# Designing a minibinder against an Aliarcobacter LprI family protein

How can a small helical protein grip a surface that is partly greasy, partly acidic and partly bare backbone? That is the problem posed by this site on a lysozyme inhibitor LprI family protein from Aliarcobacter. Its helices offer hydrocarbon beside carboxylates, while a glycine-rich loop offers peptide groups. Everything said here about structures and binding is computed, not measured.

The target sequence, possibly one domain of the protein: MNRNILILGFTFLIATSSYALDCENAMDTYSLKECAKIDYDKADKKLNKTYKQVMSLLDDEGKELLKKSQRAWITFRDLNAEFQSDSMRGGTGQGLIYTSILTEMTIEREKELSIKLNQ

The starting binder, 94 residues long: MDFIFRLVVRASPKRAIAVLNALKADLIERYERGSIDEEKARRMIDFLEFLRRVLLSKDYDIDDVRRKLYRYREEFGFDEEVIEEFLEYLERRR

Co-folded model of the target and the binder:
Amino acid sequence: MNRNILILGFTFLIATSSYALDCENAMDTYSLKECAKIDYDKADKKLNKTYKQVMSLLDDEGKELLKKSQRAWITFRDLNAEFQSDSMRGGTGQGLIYTSILTEMTIEREKELSIKLNQ
Amino acid sequence: MDFIFRLVVRASPKRAIAVLNALKADLIERYERGSIDEEKARRMIDFLEFLRRVLLSKDYDIDDVRRKLYRYREEFGFDEEVIEEFLEYLERRR
Repeated sequence: MNRNILILGFTFLIATSSYALDCENAMDTYSLKECAKIDYDKADKKLNKTYKQVMSLLDDEGKELLKKSQRAWITFRDLNAEFQSDSMRGGTGQGLIYTSILTEMTIEREKELSIKLNQ
Repeated sequence: MDFIFRLVVRASPKRAIAVLNALKADLIERYERGSIDEEKARRMIDFLEFLRRVLLSKDYDIDDVRRKLYRYREEFGFDEEVIEEFLEYLERRR
């Protein structure tokens, strides 16, 4: 009578996938707002890169003009996003709209500045 | 509210639907709390639902969609150019 059967217990260390943000399938307001922020950060980084490249092509007067226009544009961007999102004031959707407008304006500004890189 | 058209056009279809649903849910909650005027909430929800239905449809009448968008323009003051850009977007999708 053989009683020496070793039972090896499998302990599955289930690597629980973290609830990582999946922007392709985001459906709740919190996830959608985080995805909009990611989109904005990407657009902002690209604009900053283009801005630095254009700056490097300019003489001192051109650099000063670009600095002034960019500061004014940032002010306008923020005020415009605030105005355009005001229809959702007091709700959780306001932030989503606000960030989406910032992203749109930042993409368009990058395109506008990038024209100088092709001249 | 012109931004809604541009947001929808730039997003993937699934994400556009998710955004429209999230905005509708926000308005419904605020209506139930009494923190938004009933008439304003109903008009905004009707518009968002209209956009959602158009985006899910594969068989819409573009002339009917245009007519309804211009009616919403009377209520919300949408730019004519933004409406026409959205209609062009819809035609590219078919």

Every change is made in the binder, on the current lead, which is the best design so far and the standard for each comparison.

## The glycine-rich loop

Trial 1 makes the change R30M, and the predicted effect is positive. In the binder's second helix, R30 hydrogen-bonds to the backbone of target R89 and rests against target G90 and G91. Methionine gives up that bond and lies against target M88 and G91, while binder R33 gains a hydrogen bond to the target's G90 backbone. Nonpolar contact plus a neighbor's new bond may repay the loss. This design becomes the current lead.

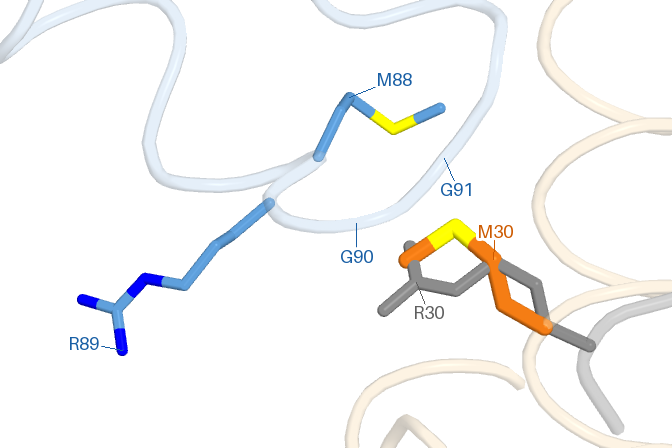
R30M near target M88, R89, G90 and G91, with the old side chain gray, the new one orange and target residues blue. The close-ups each come from a single predicted structure, whose polar contacts are dashed; a bond that most other predictions lack is treated as absent in the text.

## The first helix and the loop's edge

Trial 2 combines F3G, L7M and E85K, and computed binding goes up sharply. Removing the first helix's F3 ring sacrifices contact with target I97 and I101, but the G3 backbone hydrogen-bonds to target Q84. L7 meets target S100, whereas flexible M7 also reaches L96 and I97. K85, in the fifth helix, grazes target E104, where E85 had no lasting contact.

Binder R6 now meets target I101, and binder R10 trades a salt bridge with target E108 for hydrogen bonds to S100. The helix may be seating more snugly, though no single change can claim the credit. All three carry forward.

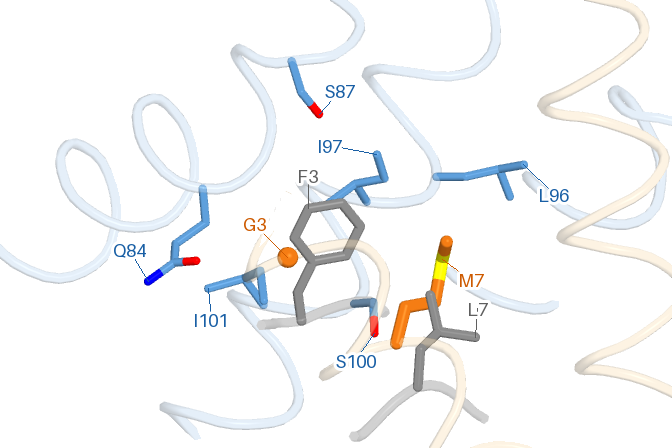
F3G and L7M near target Q84, S87, L96, I97, S100 and I101.

Trial 3 tries M44R in the third helix, and computed binding goes down. M44 leans on target S87. Arginine keeps that contact and adds a hydrogen bond to the serine's backbone. The contacts do not explain the decline, although partly burying a charge could cost more than the bond returns. M44 stays.

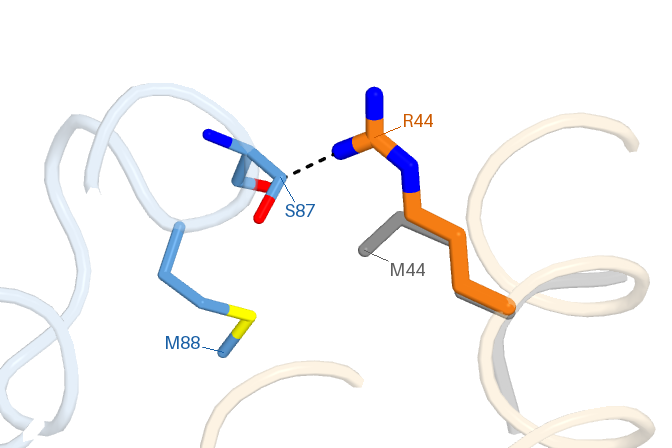
M44R beside target S87 and M88.

Trial 4 brings together G3P, K14P and M44K, with a strongly negative predicted effect. P3 touches target Q84 and I101 but loses the backbone bond to Q84. In the second helix, P14 gives up lysine's hydrogen bond to target N25, and K44 loses hold of target S87. Proline has neither a backbone NH nor a polar side chain to donate a bond. Gains elsewhere, including a salt bridge from binder R10 to target E104, apparently cannot compensate. The blame cannot be divided, and none is kept.

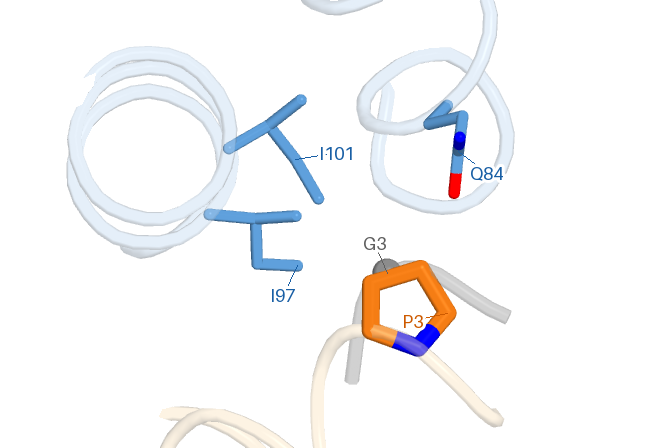
G3P near target Q84, I97 and I101.

In trial 5, D2S leaves computed binding about level. Aspartate and serine both only brush target Q84 from the start of the first helix, so the charge here seems to matter little. The current lead keeps D2.

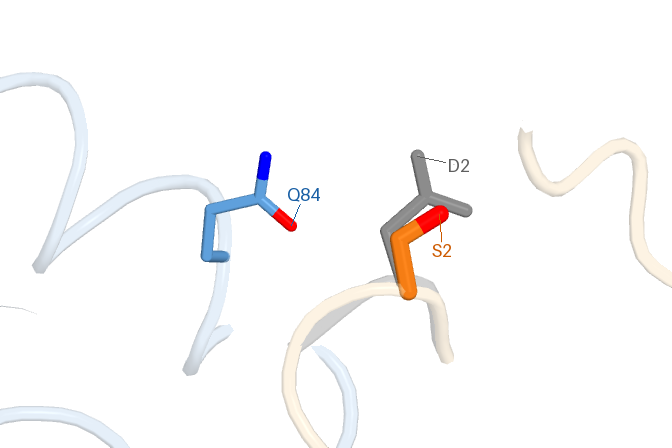
D2S beside target Q84.

## Side chains facing the target's helix and loop

Trial 6 introduces R10L, L27V and R33N, and the predicted effect is strongly negative. In the current lead, R10 of the first helix hydrogen-bonds to target S100 and lies along T103 and E104. From the second helix, L27 touches target M88 and R33 bonds to the G90 backbone. Leucine cannot make side-chain hydrogen bonds, and valine and asparagine have shorter reach. No reliable pose emerges, so these remain possible causes only, and the set is dropped.

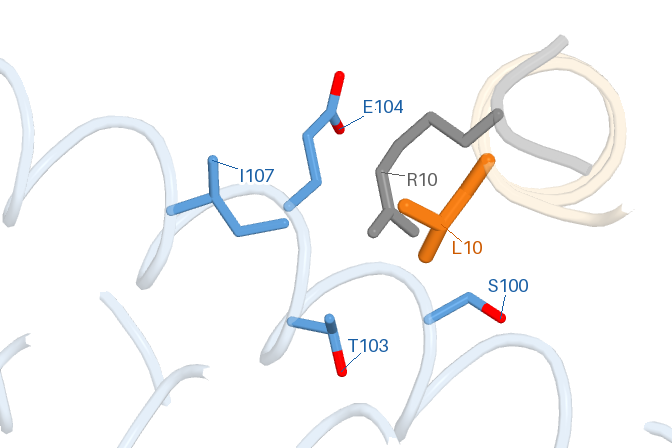
R10L near target S100, T103, E104 and I107.

Trial 7 tests L27K, and computed binding hardly moves. Lysine preserves leucine's contact with target M88, plausibly through its hydrocarbon stem, and adds a hydrogen bond to the target's S87 backbone. Binder M44 meanwhile loses contact with S87, so gain and loss may cancel. L27 is retained.

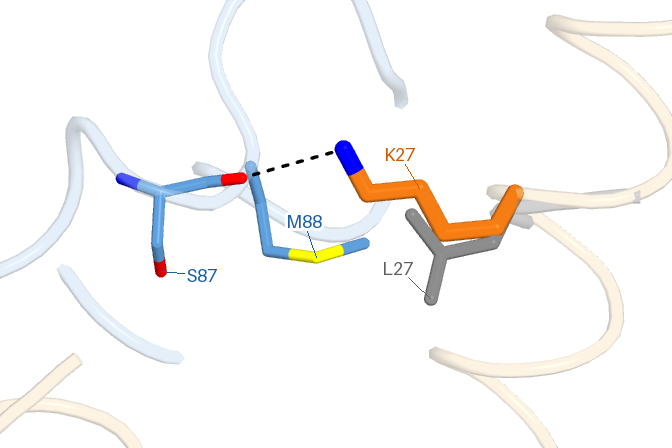
L27K beside target S87 and M88.

With M30R in trial 8, computed binding goes up. M30 by now rests only against target G91. Arginine keeps that contact and restores the hydrogen bond to the target's R89 backbone, although binder D26 loses a bond to target T92.

This undoes trial 1, yet both steps are favorable. The changes from trial 2 are now present, and methionine no longer reaches target M88, so the preference may depend on the rest of the binder. R30 joins the current lead.

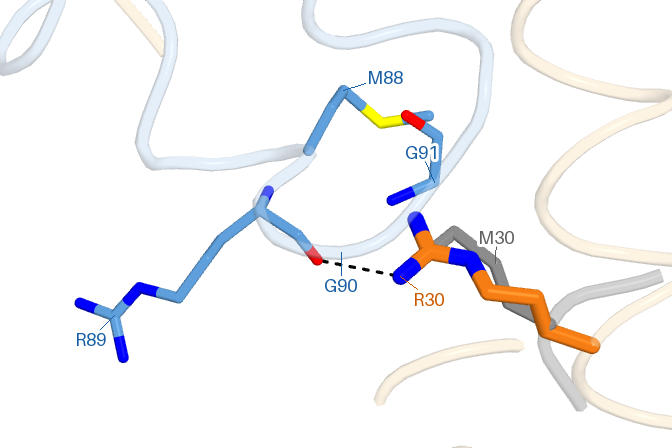
M30R near target M88, R89, G90 and G91.

## The margins and the supporting scaffold

Trial 9 makes the change I4V, and computed binding falls steeply. I4, in the first helix, skims target S87 and I97, while valine skims only I97. Binder R30 even gains contact with target G90. Such small differences do not explain the result, though the missing carbon might matter for packing within the binder. I4 stays.

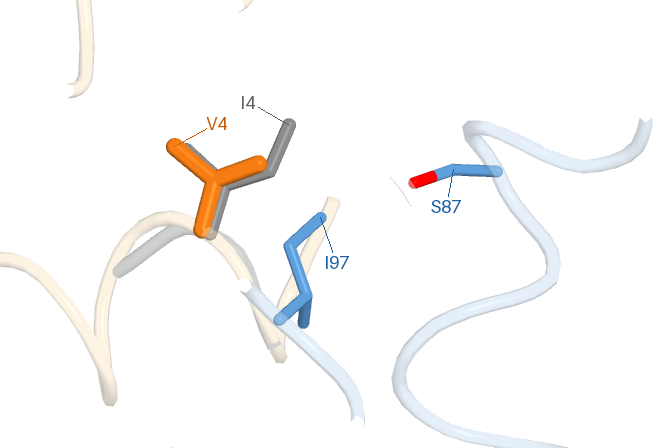
I4V near target S87 and I97.

Trial 10 tries V19A, and the predicted effect is neutral. Valine in the second helix sits against target L32, which alanine scarcely reaches. This particular hydrophobic contact appears to contribute little. The current lead is unchanged.

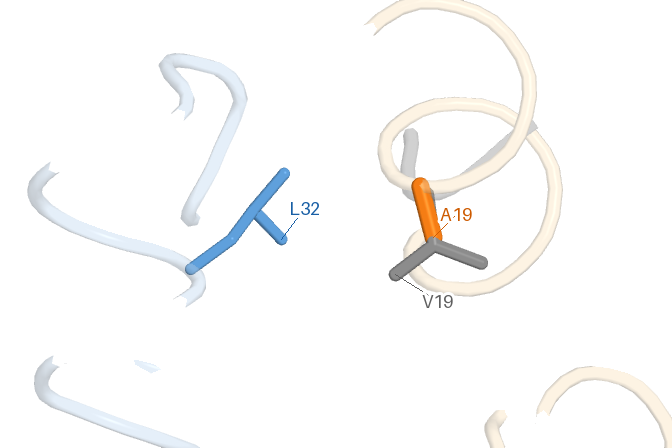
V19A beside target L32.

For F76L, in trial 11, computed binding holds roughly steady. Neither side chain makes lasting contact with the target from this spot in the fourth helix, and leucine presumably substitutes adequately within the binder. The change is not adopted.

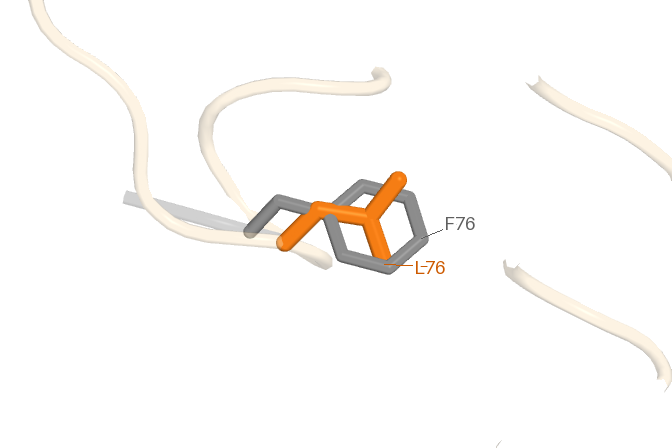
F76L, with no target residue close enough to draw.

Trial 12 makes the change F78L, and the predicted effect is negative. This loop position also lacks a steady target contact with either side chain. Elsewhere, binder D2 gains a hydrogen bond to target Q84, and binder I4 settles against target M88 and I97. Those gains do not explain a decline; perhaps the ring supports the binder's fold. F78 is kept.

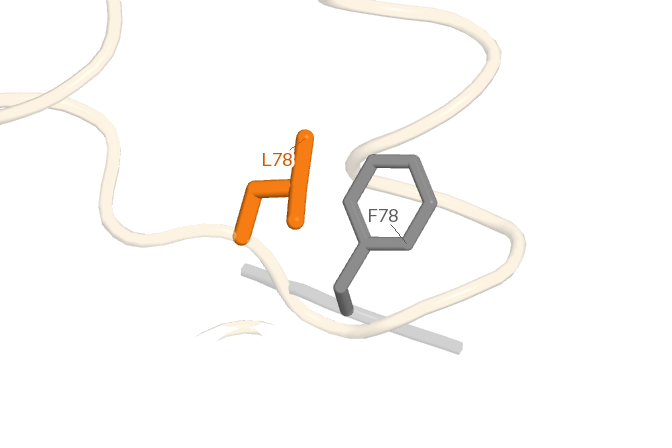
F78L, with no target residue close enough to draw.

## Around target S87, M88 and the glycine-rich loop

Trial 13 combines M1F, G3V and L27M, and computed binding goes far down. In the current lead, terminal M1 touches target S87, the G3 backbone bonds to target Q84, and L27 meets target M88. The variant has no trustworthy pose to compare. A rigid ring and a branched valine could crowd the first helix's approach, but no one change is isolated. All are discarded.

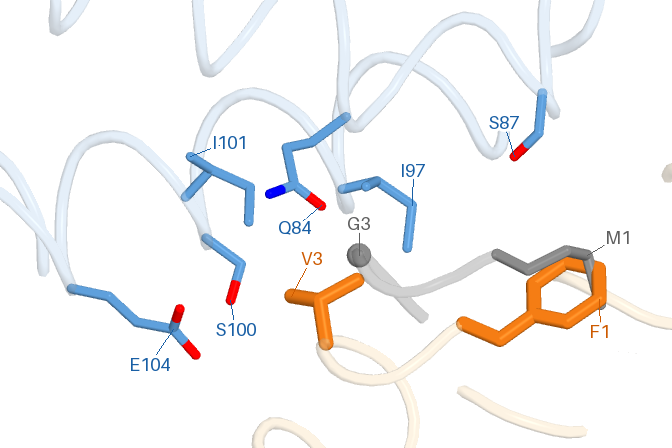
G3V and M1F near target Q84, S87, I97, S100, I101 and E104.

Trial 14 revisits M44R, now alongside R30, and the predicted effect is strongly negative. Methionine lightly touches target S87 and M88, whereas arginine only grazes S87, without the hydrogen bond of trial 3. Binder I4 gains contact with target I97. These shifts hardly account for the size of the drop, but both trials suggest that a bulky charge fits poorly here. M44 stays.

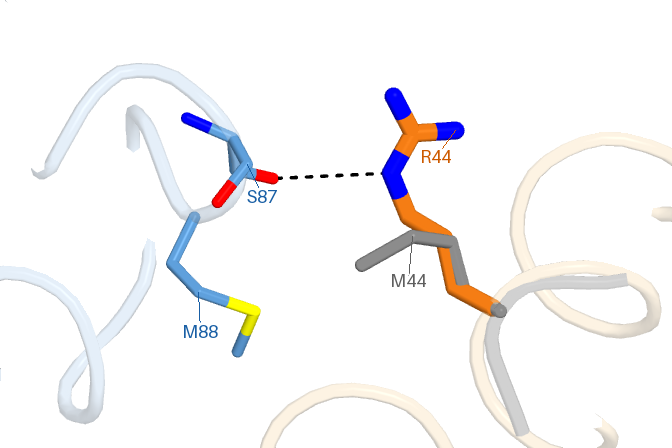
M44R beside target S87 and M88.

In trial 15, R30K sends computed binding sharply down. Lysine keeps the charge and the hydrogen bond to the target's R89 backbone but loses contact with G91, while binder R15 gains contact with target C35. Arginine and methionine both rest against G91, so covering this part of the loop may matter more than charge. R30 is retained.

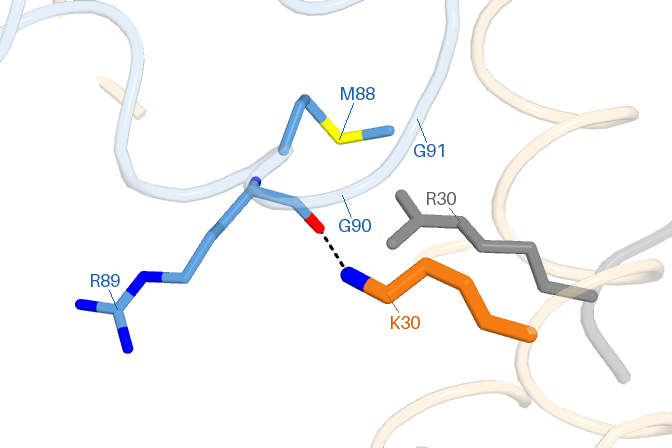
R30K near target M88, R89, G90 and G91.

Trial 16 tests I4K, with a large negative predicted effect. Isoleucine's light contacts with target S87 and I97 give way to lysine against target M88, and the binder adopts a different pose. Together with I4V, this suggests that isoleucine's shape helps position the first helix. The change is dropped.

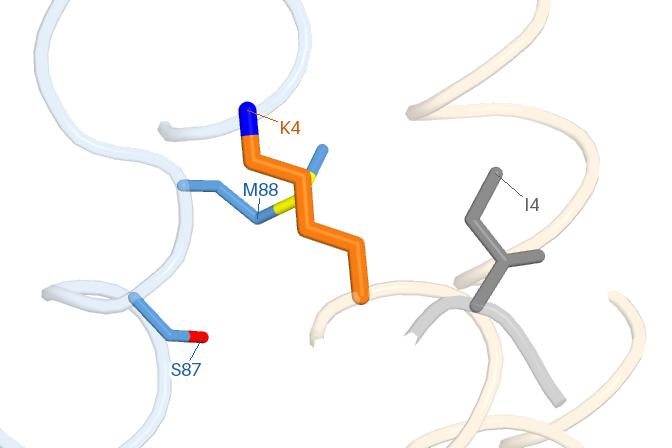
I4K near target S87 and M88, with the old binder laid onto the new pose.

Trial 17 joins M1Y, L23A and R30V, and computed binding drops heavily. Beforehand, M1 touches target S87, L23 in the second helix nestles among target M88, G93 and I97, and R30 holds the target's R89 backbone and G91. No dependable pose is found afterward. Alanine could leave a hydrophobic gap, and valine's side chain cannot donate a hydrogen bond, but their effects cannot be separated from tyrosine's. None carries forward.

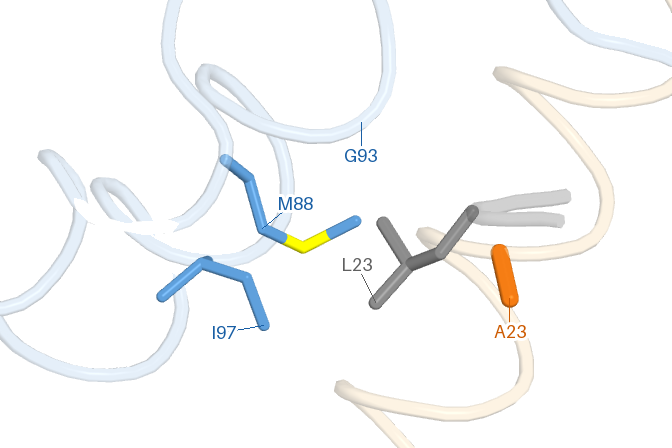
L23A near target M88, G93 and I97.

## The whole interface

The best design comes from trial 8 and differs from the start by F3G, L7M and E85K. Its computed binding is far higher, and its interface is predicted with confidence.

Its sequence: MDGIFRMVVRASPKRAIAVLNALKADLIERYERGSIDEEKARRMIDFLEFLRRVLLSKDYDIDDVRRKLYRYREEFGFDEEVIEKFLEYLERRR

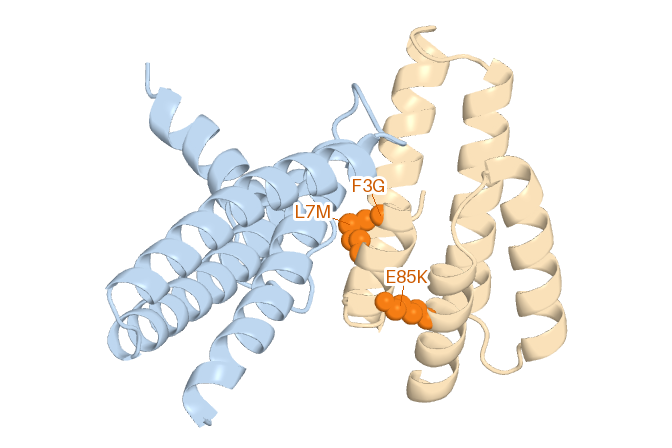
The final complex, with the target pale blue, the binder pale orange and side chains that differ from the start as orange spheres.

The predictions favor a nonpolar center, with binder M7 against target L96, I97 and S100, and binder L23 and L27 against target M88. At the first helix's tip, they favor tiny G3, bonded through its backbone to target Q84, although G3 and M7 are supported only as part of a group.

Polar partners surround that center in the model. Binder R6 and R15 form salt bridges with target E104 and D39, binder R10 lies along E104, and binder K14 hydrogen-bonds to target N25. At the loop, binder D26 bonds to the backbone of target T92 and G93, while R30 bonds to R89 and covers G91. Of these, only position 30 is tested alone, and arginine is preferred in this background.

Binder positions 2, 19 and 76 tolerate the changes tried, and position 27 accepts lysine. The predictions argue against lysine at 30, arginine at 44, valine or lysine at 4, and leucine at 78. They favor keeping I4, M44 and F78, even though these touch the target lightly or not at all.